User: My starting design is an antibody Fv against the Mug135-like C-terminal domain-containing protein from Gymnopus androsaceus JB14.

Target: MNDTINTTKNDLRTLIDTRFDRVEQQMKVFQNTLRGAGNVIQYDPILNNAGAPLPLPPITSSQDLIALENADVSTWYRYYFPEEPQVAVAIAVKKIQIARYIGCNSEVV

Starting design: VH: EVQLQQSGAEVVRSGASVKLSCTASGFDFNNIEIHWVKQRPEKGLEWIGWILPDLKTKYVPKFQGKATMTADTSSNTAYLQLSSLTSEDTAVYYCNADEYDGSRRLTYWGQGTLVTVSA VL: DIVMTQSQKFMSTSVGDRVSITCKASQNVLKDFAWYQQKPGQSPKLMIYSASKRQTGVPDRFTGSGSGTDFTLTISNMQSEDLADYFCQQDRRGTVTFGAGTKLELK

A model of the two together, with the target as the first chain:
Amino acid sequence: MNDTINTTKNDLRTLIDTRFDRVEQQMKVFQNTLRGAGNVIQYDPILNNAGAPLPLPPITSSQDLIALENADVSTWYRYYFPEEPQVAVAIAVKKIQIARYIGCNSEVV
Amino acid sequence: EVQLQQSGAEVVRSGASVKLSCTASGFDFNNIEIHWVKQRPEKGLEWIGWILPDLKTKYVPKFQGKATMTADTSSNTAYLQLSSLTSEDTAVYYCNADEYDGSRRLTYWGQGTLVTVSA
Amino acid sequence: DIVMTQSQKFMSTSVGDRVSITCKASQNVLKDFAWYQQKPGQSPKLMIYSASKRQTGVPDRFTGSGSGTDFTLTISNMQSEDLADYFCQQDRRGTVTFGAGTKLELK
């Protein structure tokens, strides 16, 4: 009886914590949309939906995203969009989608 | 399976316009860059620009006003229009689809379309 | 704006030789660099991308090297089917430029 209650309590706590983490990331993305190119106030780093560690140094400005070599663009794309097809996606499309994910409103292509 | 099929050879008069087509199959047409490349004999390859259908175009400055790239996503077809043709426009024109699978680059070329500008 | 310079227009070679084709970029292109092969009447064929990675189906005798501004395509044990035009390409930041090409010829 007590084991069932404790298991249910732990499951609810995990769900609540996961939902707060997602809200926190969405707030960071919203704040990034207000920072223009990220030159005055840098973008907050945005974790993927799984909360996995960043695969490369943080993207803190639109210029950071623009300056990535093509292989690193693809690494970020896989990190943010692991469920999407990785083939037949142009580098320019990847940059645009990464920008949208992290709240970069500046032109990146 | 994956193919870029270009329209047939064109012979056109100086001063006229021509519209070339490139039909993609086996692609997600909305996610690929379609590049256009000019090749004159002994002049090598000249990049004209690229088009992301319904999103963005980018041209080399030399081809601004000479070339116009469009696309029709319902037919998976990209177009290159060349205007005010001169003998310098006689060339083979390639379409090219450029993509990455992760860090792996995949590029596909059409067979080329010869445009001959007559006097 | 990025100019790709292949200083040798023609190179004479023999079957079995080691051939090196060079290309110089006017600006740092990192590893956003490729080598193409083209034979008469055919479309260009991607051989090397990201400066040093062989495309699927490209023989091991083709090796790309370099980064930044100075790049080399090396063909070891040259074969008769390798006689072609070779073009370098940069694709840094969504722009594309090609070198003028290097034509491999017998003798």
């Amino acid at each position: 009886m007590n084991d069932t209650i404790n298991t249910t309590k732990n499951d609810l706590r995990t769900l609540i914590d996961t939902r707060f983490d997602r809200v926190e990331q969405q707030m960071k993305v919203f704040q990034n949309t207000l920072r223009g190119a990220g030159n005055v106030i840098q973008y907050d780093p945005i974790l993927n939906n799984a909360g996995a560690p960043l695969p490369l140094p943080p993207i803190t400005s639109s210029q950071d995203l623009i300056a990535l070599e093509n292989a690193d663009v693809s690494t970020w794309y896989r990190y943010y969009f692991p469920e999407e097809p990785q083939v037949a996606v142009a580098i320019a499309v990847k940059k645009i989608q990464i920008a949208r994910y992290i709240g970069c409103n500046s032109e990146v292509v | 399976e994956v193919q870029l099929q270009q329209s047939g050879a064109e012979v056109v008069r100086s001063g006229a316009s021509v519209k070339l087509s490139c039909t993609a199959s086996g692609f997600d047409f909305n996610n690929i860059e379609i590049h256009w490349v000019k090749q004159r004999p002994e002049k090598g390859l000249e990049w004209i620009g690229w088009i992301l259908p319904d999103l963005k175009t980018k041209y080399v400055p030399k081809f601004q006003g000479k070339a116009t790239m469009t696309a029709d996503t319902s037919s998976n077809t990209a177009y290159l229009q060349l205007s005010s043709l001169t003998s310098e426009d006689t060339a083979v024109y390639y379409c090219n689809a450029d993509e990455y699978d992760g860090s792996r680059r995949l590029t596909y070329w059409g067979q080329g379309t010869l445009v001959t500008v007559s006097a | 704006d990025i100019v790709m310079t292949q200083s040798q227009k023609f190179m004479s070679t023999s079957v079995g030789d080691r051939v090196s084709i060079t290309c110089k970029a006017s600006q740092n292109v990192l590893k956003d660099f490729a080598w193409y092969q083209q034979k008469p009447g055919q479309s260009p064929k991607l051989m090397i991308y990201s400066a040093s990675k062989r495309q699927t189906g490209v023989p091991d005798r083709f090796t790309g090297s370099g980064s930044g501004t100075d790049f080399t395509l090396t063909i070891s044990n040259m074969q008769s089917e390798d006689l072609a035009d070779y073009f370098c390409q940069q694709d840094r930041r969504g722009t594309v430029t090609f070198g003028a090409g290097t034509k491999l010829e017998l003798k």

How does it sit?

Expert: All structures and outcomes here are computed rather than measured, with each effect drawn from comparing predicted interfaces. Numbering is sequential along each chain; binder residues are marked heavy or light.

The heavy chain's CDR-H1 and CDR-H3 lie along target Val87 to Ala92, while CDR-H2 reaches target Val93, Ile96, Glu107 and Val109. The light chain covers target Ala67 to Asn70.

User: How does heavy W50L change affinity for the target?

Expert: It probably lowers it. Heavy Trp50 only grazes target Ala92, yet leucine leaves the complex without a reliable pose. The large ring may support the surrounding binder loops.

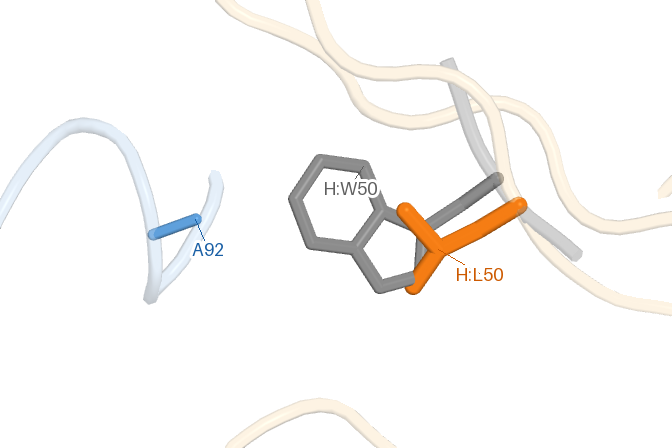
Heavy W50L beside target Ala92, with the old side chain gray, the new one orange and target residues blue. These views use one predicted model apiece and draw its polar contacts as dashes; the description keeps to bonds found in a majority of the models.

User: Does light L30R weaken binding?

Expert: Yes, it is predicted to. Light Leu30 rests against target Glu69. Arginine could in principle pair with that acid, but no dependable placement emerges, so the cause is unclear.

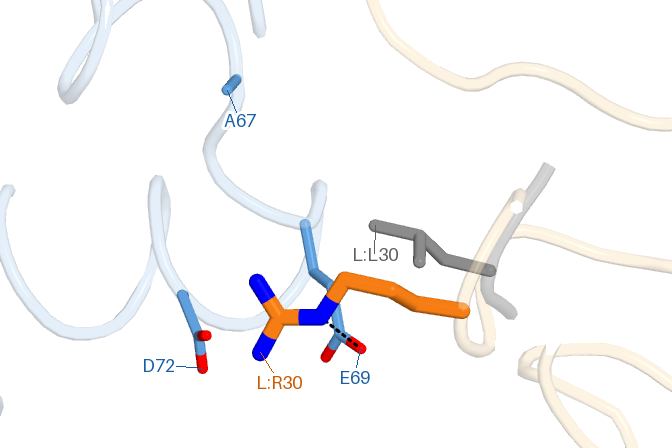
Light L30R with target Ala67, Glu69 and Asp72.

User: Does heavy L52F bind more tightly than the reference, the best design so far?

Expert: No, predicted binding is weaker. Heavy Leu52 makes a hydrophobic contact with target Val93. Phenylalanine may be too bulky there, though its pose is uncertain.

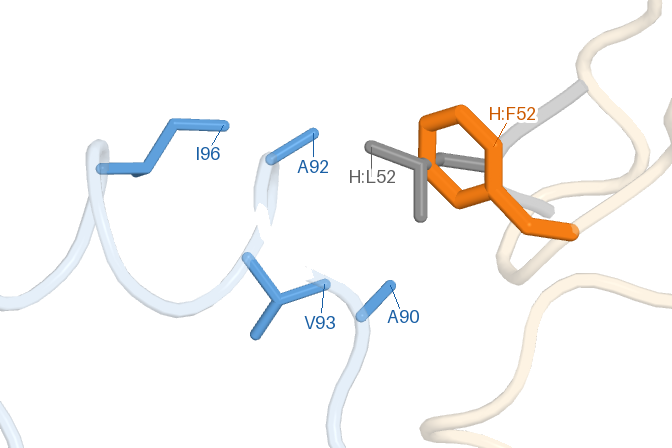
Heavy L52F with target Ala90, Ala92, Val93 and Ile96.

User: What does heavy L55W do to affinity?

Expert: It probably lowers it. Heavy Leu55 lies against Ile96 on a target helix. The tryptophan variant cannot be placed reliably, perhaps because its ring needs more room.

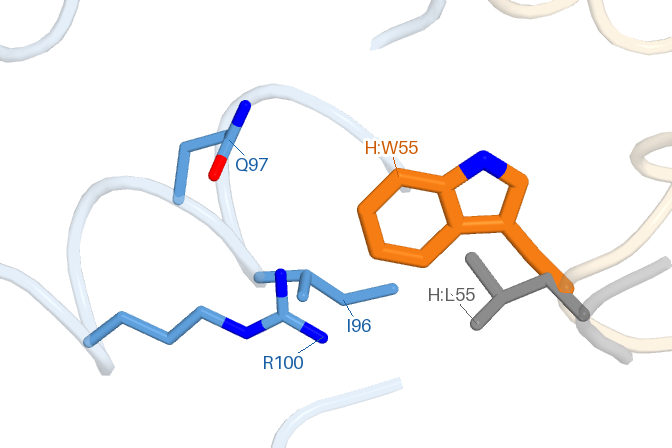
Heavy L55W with target Ile96, Gln97 and Arg100.

User: Does light D32H weaken binding?

Expert: Yes, in the prediction. Light Asp32 touches target Glu69 and hydrogen-bonds to the backbone and side chain of target Asn70. Histidine gives no trustworthy pose and may be unable to reproduce that bonding. The starting design remains the reference.

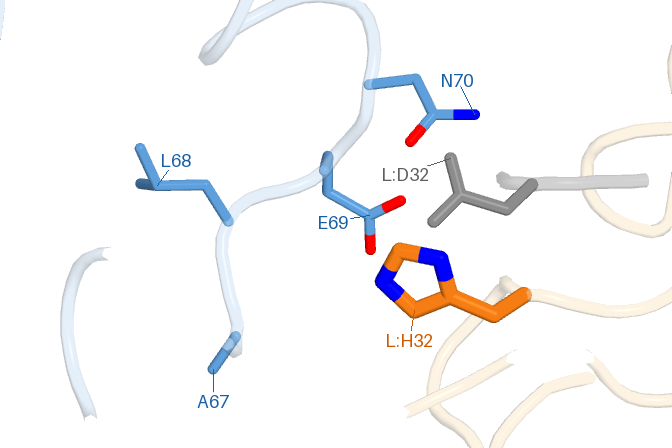
Light D32H with target Ala67, Leu68, Glu69 and Asn70.

User: Does heavy E99F bind more tightly than the reference?

Expert: Yes, it is predicted to bind far more tightly, and it becomes the reference. Heavy Glu99 touches target Ala88 and hydrogen-bonds to its backbone. Phenylalanine gives up that bond but spreads across target Val87, Ala88, Val89 and Ala90. This nonpolar loop plausibly suits an aromatic ring better than a charge that must shed water.

Elsewhere, heavy Asn31 gains contact with target Val89, heavy Leu52 shifts from target Val93 to Ala92, and the backbone of light Lys31 bonds to target Glu69.

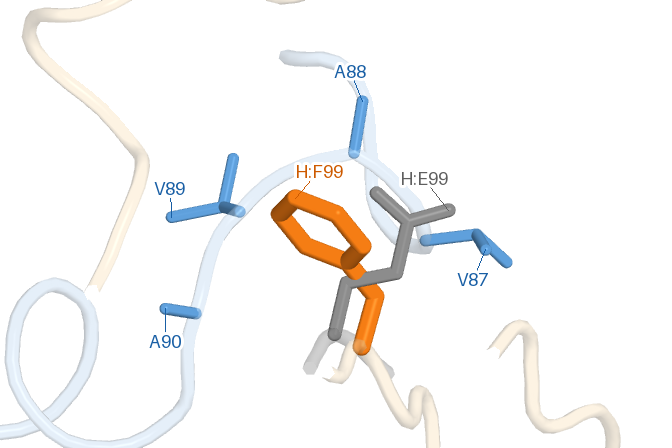
Heavy E99F with target Val87, Ala88, Val89 and Ala90.

User: How does adding heavy Y100W change affinity?

Expert: It probably lowers it sharply. Heavy Tyr100 sits against target Asn70 and Ala71, and its backbone hydrogen-bonds to target Ser74 and Lys94. Tryptophan yields no convincing pose; its larger ring may disturb that seating.

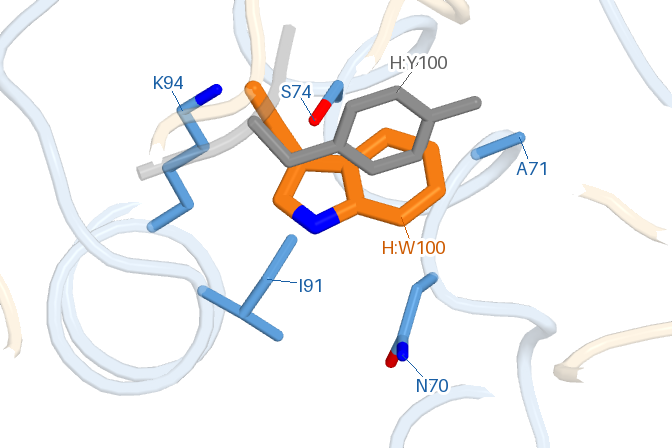
Heavy Y100W with target Asn70, Ala71, Ser74, Ile91 and Lys94.

User: Does heavy D101V weaken binding?

Expert: Yes, predicted binding falls greatly. Heavy Asp101 touches target Gln86 and Val87, and its backbone bonds to target Arg78. Valine keeps only the Gln86 contact, and heavy Phe99 loses target Val87 and Ala90. Valine's branching close to the backbone may reshape CDR-H3.

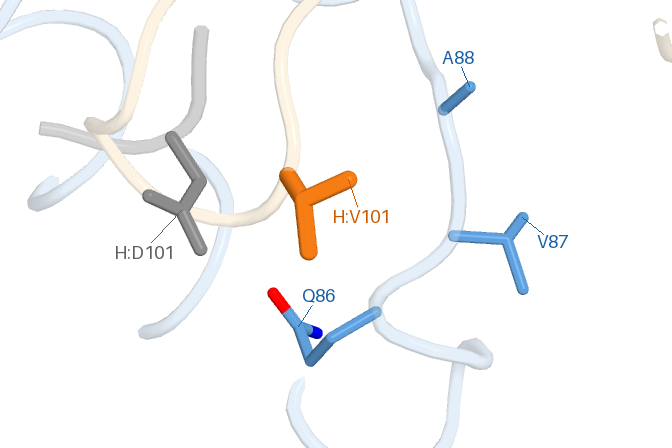
Heavy D101V with target Gln86, Val87 and Ala88, the old binder overlaid on the new pose.

User: Does heavy N31L bind more tightly than the reference?

Expert: No, modelled binding is much weaker. Like asparagine, leucine touches target Val89 and forms a backbone-to-backbone hydrogen bond with target Ala90. Heavy Phe99 loses its contact with that alanine, which hardly explains so large a drop.

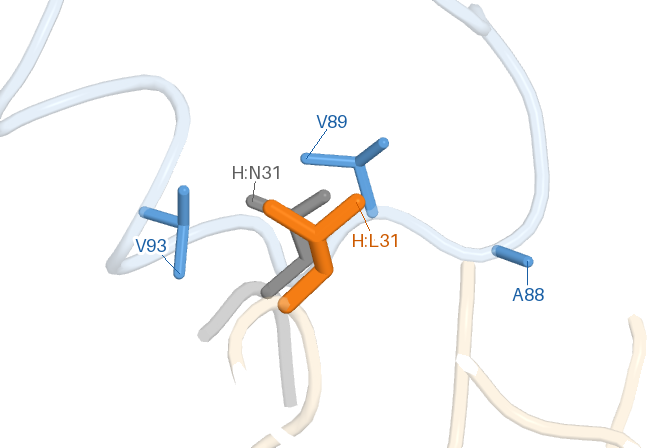
Heavy N31L with target Ala88, Val89 and Val93.

User: How does light R93E affect affinity?

Expert: It probably lowers it a great deal. Light Arg93 touches target Ala67. Glutamate keeps that contact and adds target Ile66, but heavy Asn31, Phe99 and Tyr100 lose target Val89, Ala90 and Ala71, respectively. Reversing the charge may shift how the whole Fv sits.

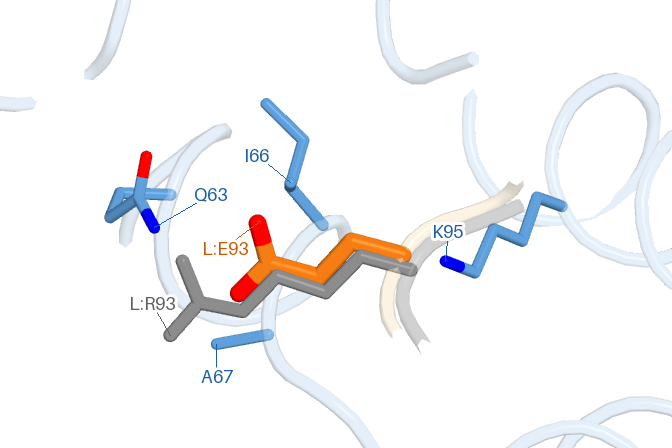
Light R93E with target Gln63, Ile66, Ala67 and Lys95.

User: Does heavy L52I weaken binding?

Expert: Yes, a large loss is predicted. Leucine touches target Ala92, whereas isoleucine meets target Ala90 and Val93. Among other shifts, heavy Glu33 loses its bond to the target Ala92 backbone, and heavy Trp50 leaves target Val109. Together with the phenylalanine trial, this suggests that shape matters here beyond hydrophobicity.

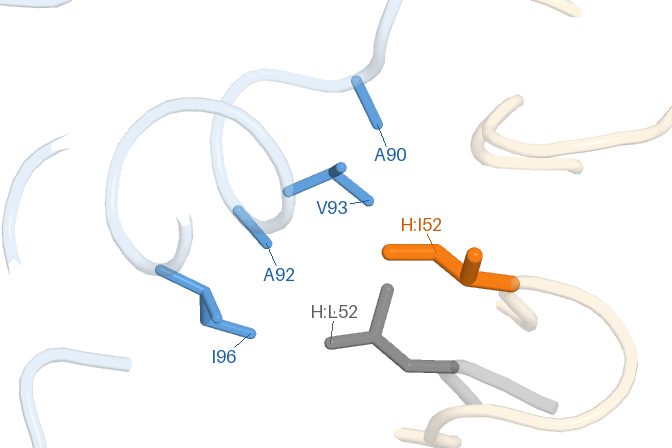
Heavy L52I with target Ala90, Ala92, Val93 and Ile96.

User: Does light D32E bind more tightly than the reference?

Expert: No, computed binding is far weaker. Glutamate keeps aspartate's hydrogen bonds to target Asn70 and likewise sits near the negative charge of target Glu69. However, heavy Phe99 loses target Val87 and Ala90, and heavy Asp101 loses its bond to target Arg78. Fitting the longer side chain may displace CDR-H3.

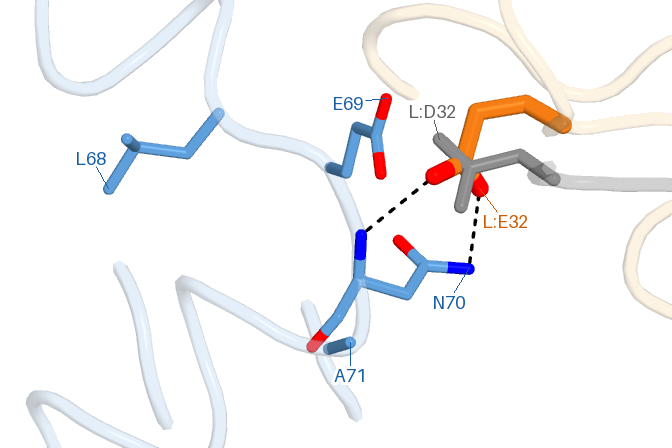
Light D32E with target Leu68, Glu69, Asn70 and Ala71.

User: How does heavy N30G change affinity?

Expert: It probably lowers it steeply. Heavy Asn30 only brushes target Val93, and glycine makes no lasting contact. Yet distant hydrogen bonds disappear: heavy Asp101 to target Arg78, light Lys31 to target Glu69, and light Asp32 to the target Asn70 side chain. Glycine may loosen CDR-H1, but the local contacts do not explain this.

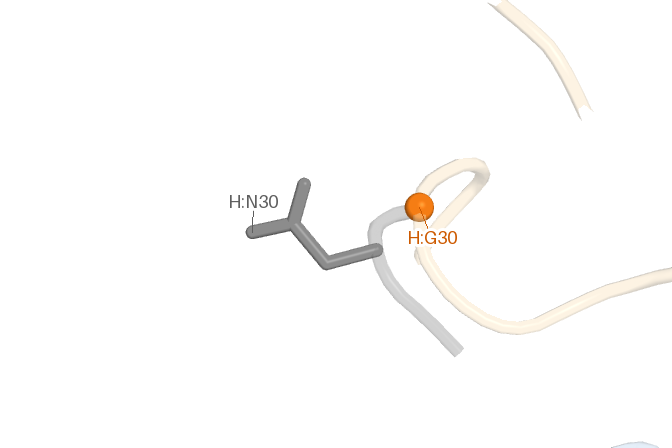
Heavy N30G, with no target residue close enough to draw.

User: Does heavy S103D weaken binding?

Expert: No, it is predicted to strengthen it, so the reference now carries heavy E99F+S103D. Neither serine nor aspartate touches the target consistently, leaving the gain unexplained by contacts. An effect on CDR-H3 shape or longer-range electrostatics is possible.

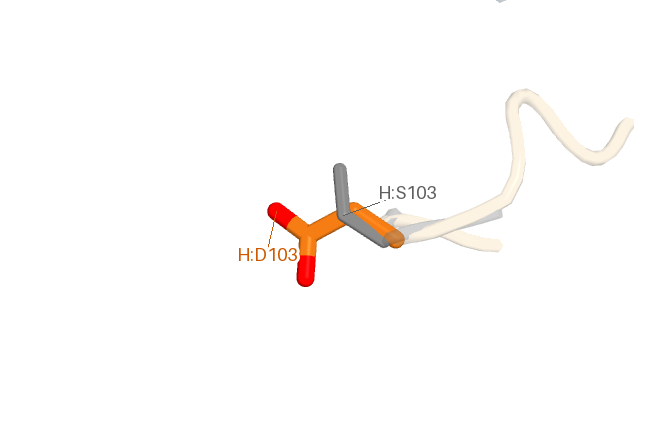
Heavy S103D, with no target residue near enough to show.

User: Does light L30G bind more tightly than this reference?

Expert: No, predicted binding is essentially unchanged, and the reference keeps leucine. Glycine gives up most of the packing on target Glu69, and light Lys31 loses its bond to that residue, but light Arg92 now touches it. Leucine's packing therefore seems dispensable, suggesting that arginine's earlier cost comes from added length or charge.

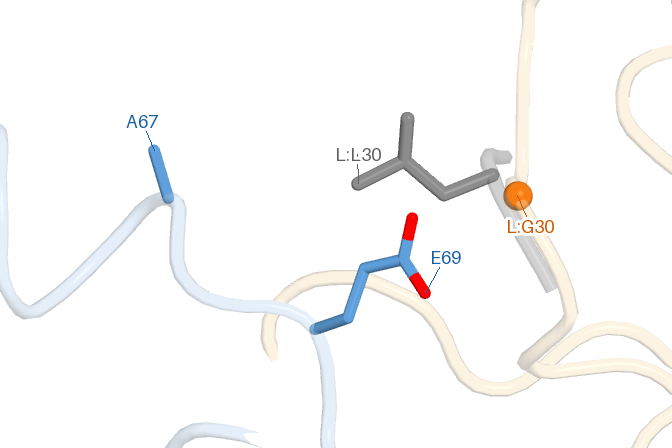
Light L30G with target Ala67 and Glu69.

User: How does heavy D101V change affinity with heavy Asp103 present?

Expert: It probably lowers it sharply. Valine again keeps target Gln86 but loses aspartate's contacts with target Val87 and Arg78. Heavy Phe99 also loses target Val87, consistent with heavy Asp101 helping to position the loop.

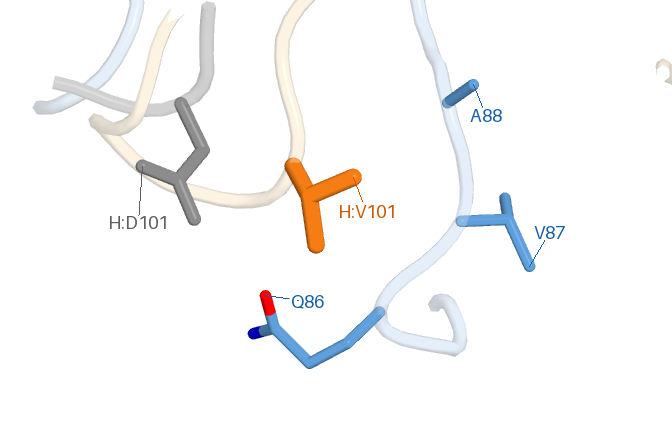
Heavy D101V with target Gln86, Val87 and Ala88, the old binder superposed on the new pose.

User: Does heavy Y100W weaken binding in this background?

Expert: Yes, severely, according to the prediction. Tryptophan retains tyrosine's packing on target Asn70, Ala71 and Ile91 and the bond to target Lys94, but its backbone trades target Ser74 for Val89. Heavy Phe99 loses target Val87 and heavy Leu52 loses target Ala92, so the larger ring may fit at their expense.

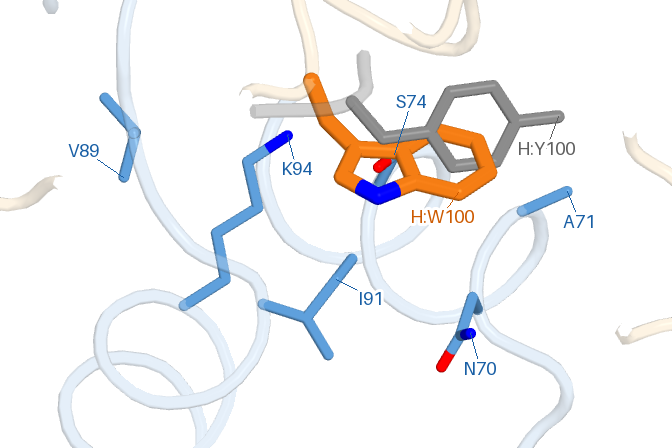
Heavy Y100W with target Asn70, Ala71, Ser74, Val89, Ile91 and Lys94.

User: Does heavy N31L bind more tightly than the current reference?

Expert: No, binding is expected to be far weaker. Leucine preserves asparagine's contacts with target Val89 and Ala90, but heavy Phe99 loses target Val87 and Ala90, and heavy Tyr100 loses target Ala71. The harm appears indirect.

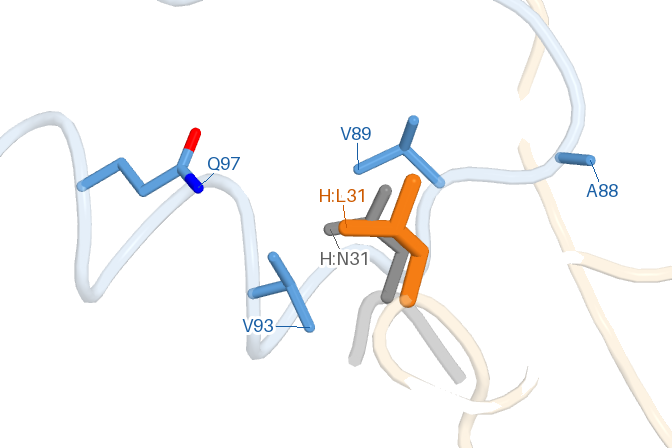
Heavy N31L with target Ala88, Val89, Val93 and Gln97.

User: Which design is best overall?

Expert: Heavy E99F+S103D, which is predicted to bind far better than the start, with moderate confidence in its interface.

Final design: VH: EVQLQQSGAEVVRSGASVKLSCTASGFDFNNIEIHWVKQRPEKGLEWIGWILPDLKTKYVPKFQGKATMTADTSSNTAYLQLSSLTSEDTAVYYCNADFYDGDRRLTYWGQGTLVTVSA VL: DIVMTQSQKFMSTSVGDRVSITCKASQNVLKDFAWYQQKPGQSPKLMIYSASKRQTGVPDRFTGSGSGTDFTLTISNMQSEDLADYFCQQDRRGTVTFGAGTKLELK

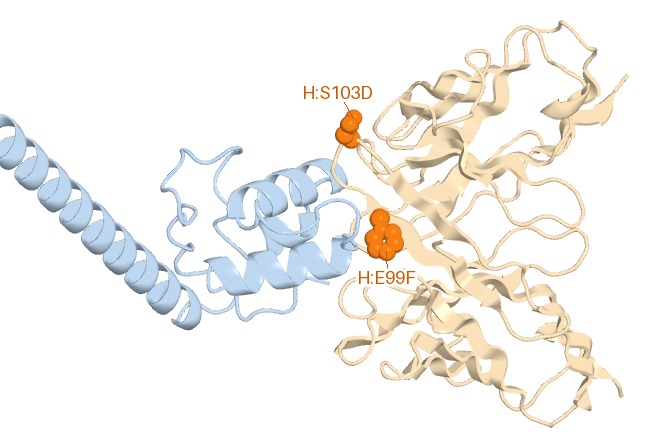
The final complex, with the target pale blue, the binder pale orange and the side chains of heavy E99F+S103D as orange spheres.

User: What does this target want from a binder?

Expert: The predictions favor phenylalanine at heavy 99, covering the target's nonpolar Val87 to Ala90 loop. Beside it they favor tyrosine at heavy 100 and aspartate at heavy 101 and 103, although 103 makes no steady contact. Heavy Asn31 and Leu52 hold target Val89, Ala90 and Ala92, while the short acid light Asp32 hydrogen-bonds to target Asn70. Heavy Glu33, light Asp91 and the salt bridge from heavy Lys56 to target Glu107 also contribute contacts, but no trial tests them.

The predictions disfavor larger rings at heavy 55 and 100, arginine at light 30, charge reversal at light Arg93, and trimming heavy Trp50 or Asn30. Even conservative mutations at heavy 52 and light 32 are costly. Many of the large predicted losses coincide with heavy Phe99 losing part of its contact, so avoid mutations that disturb that packing, even when their own contacts survive.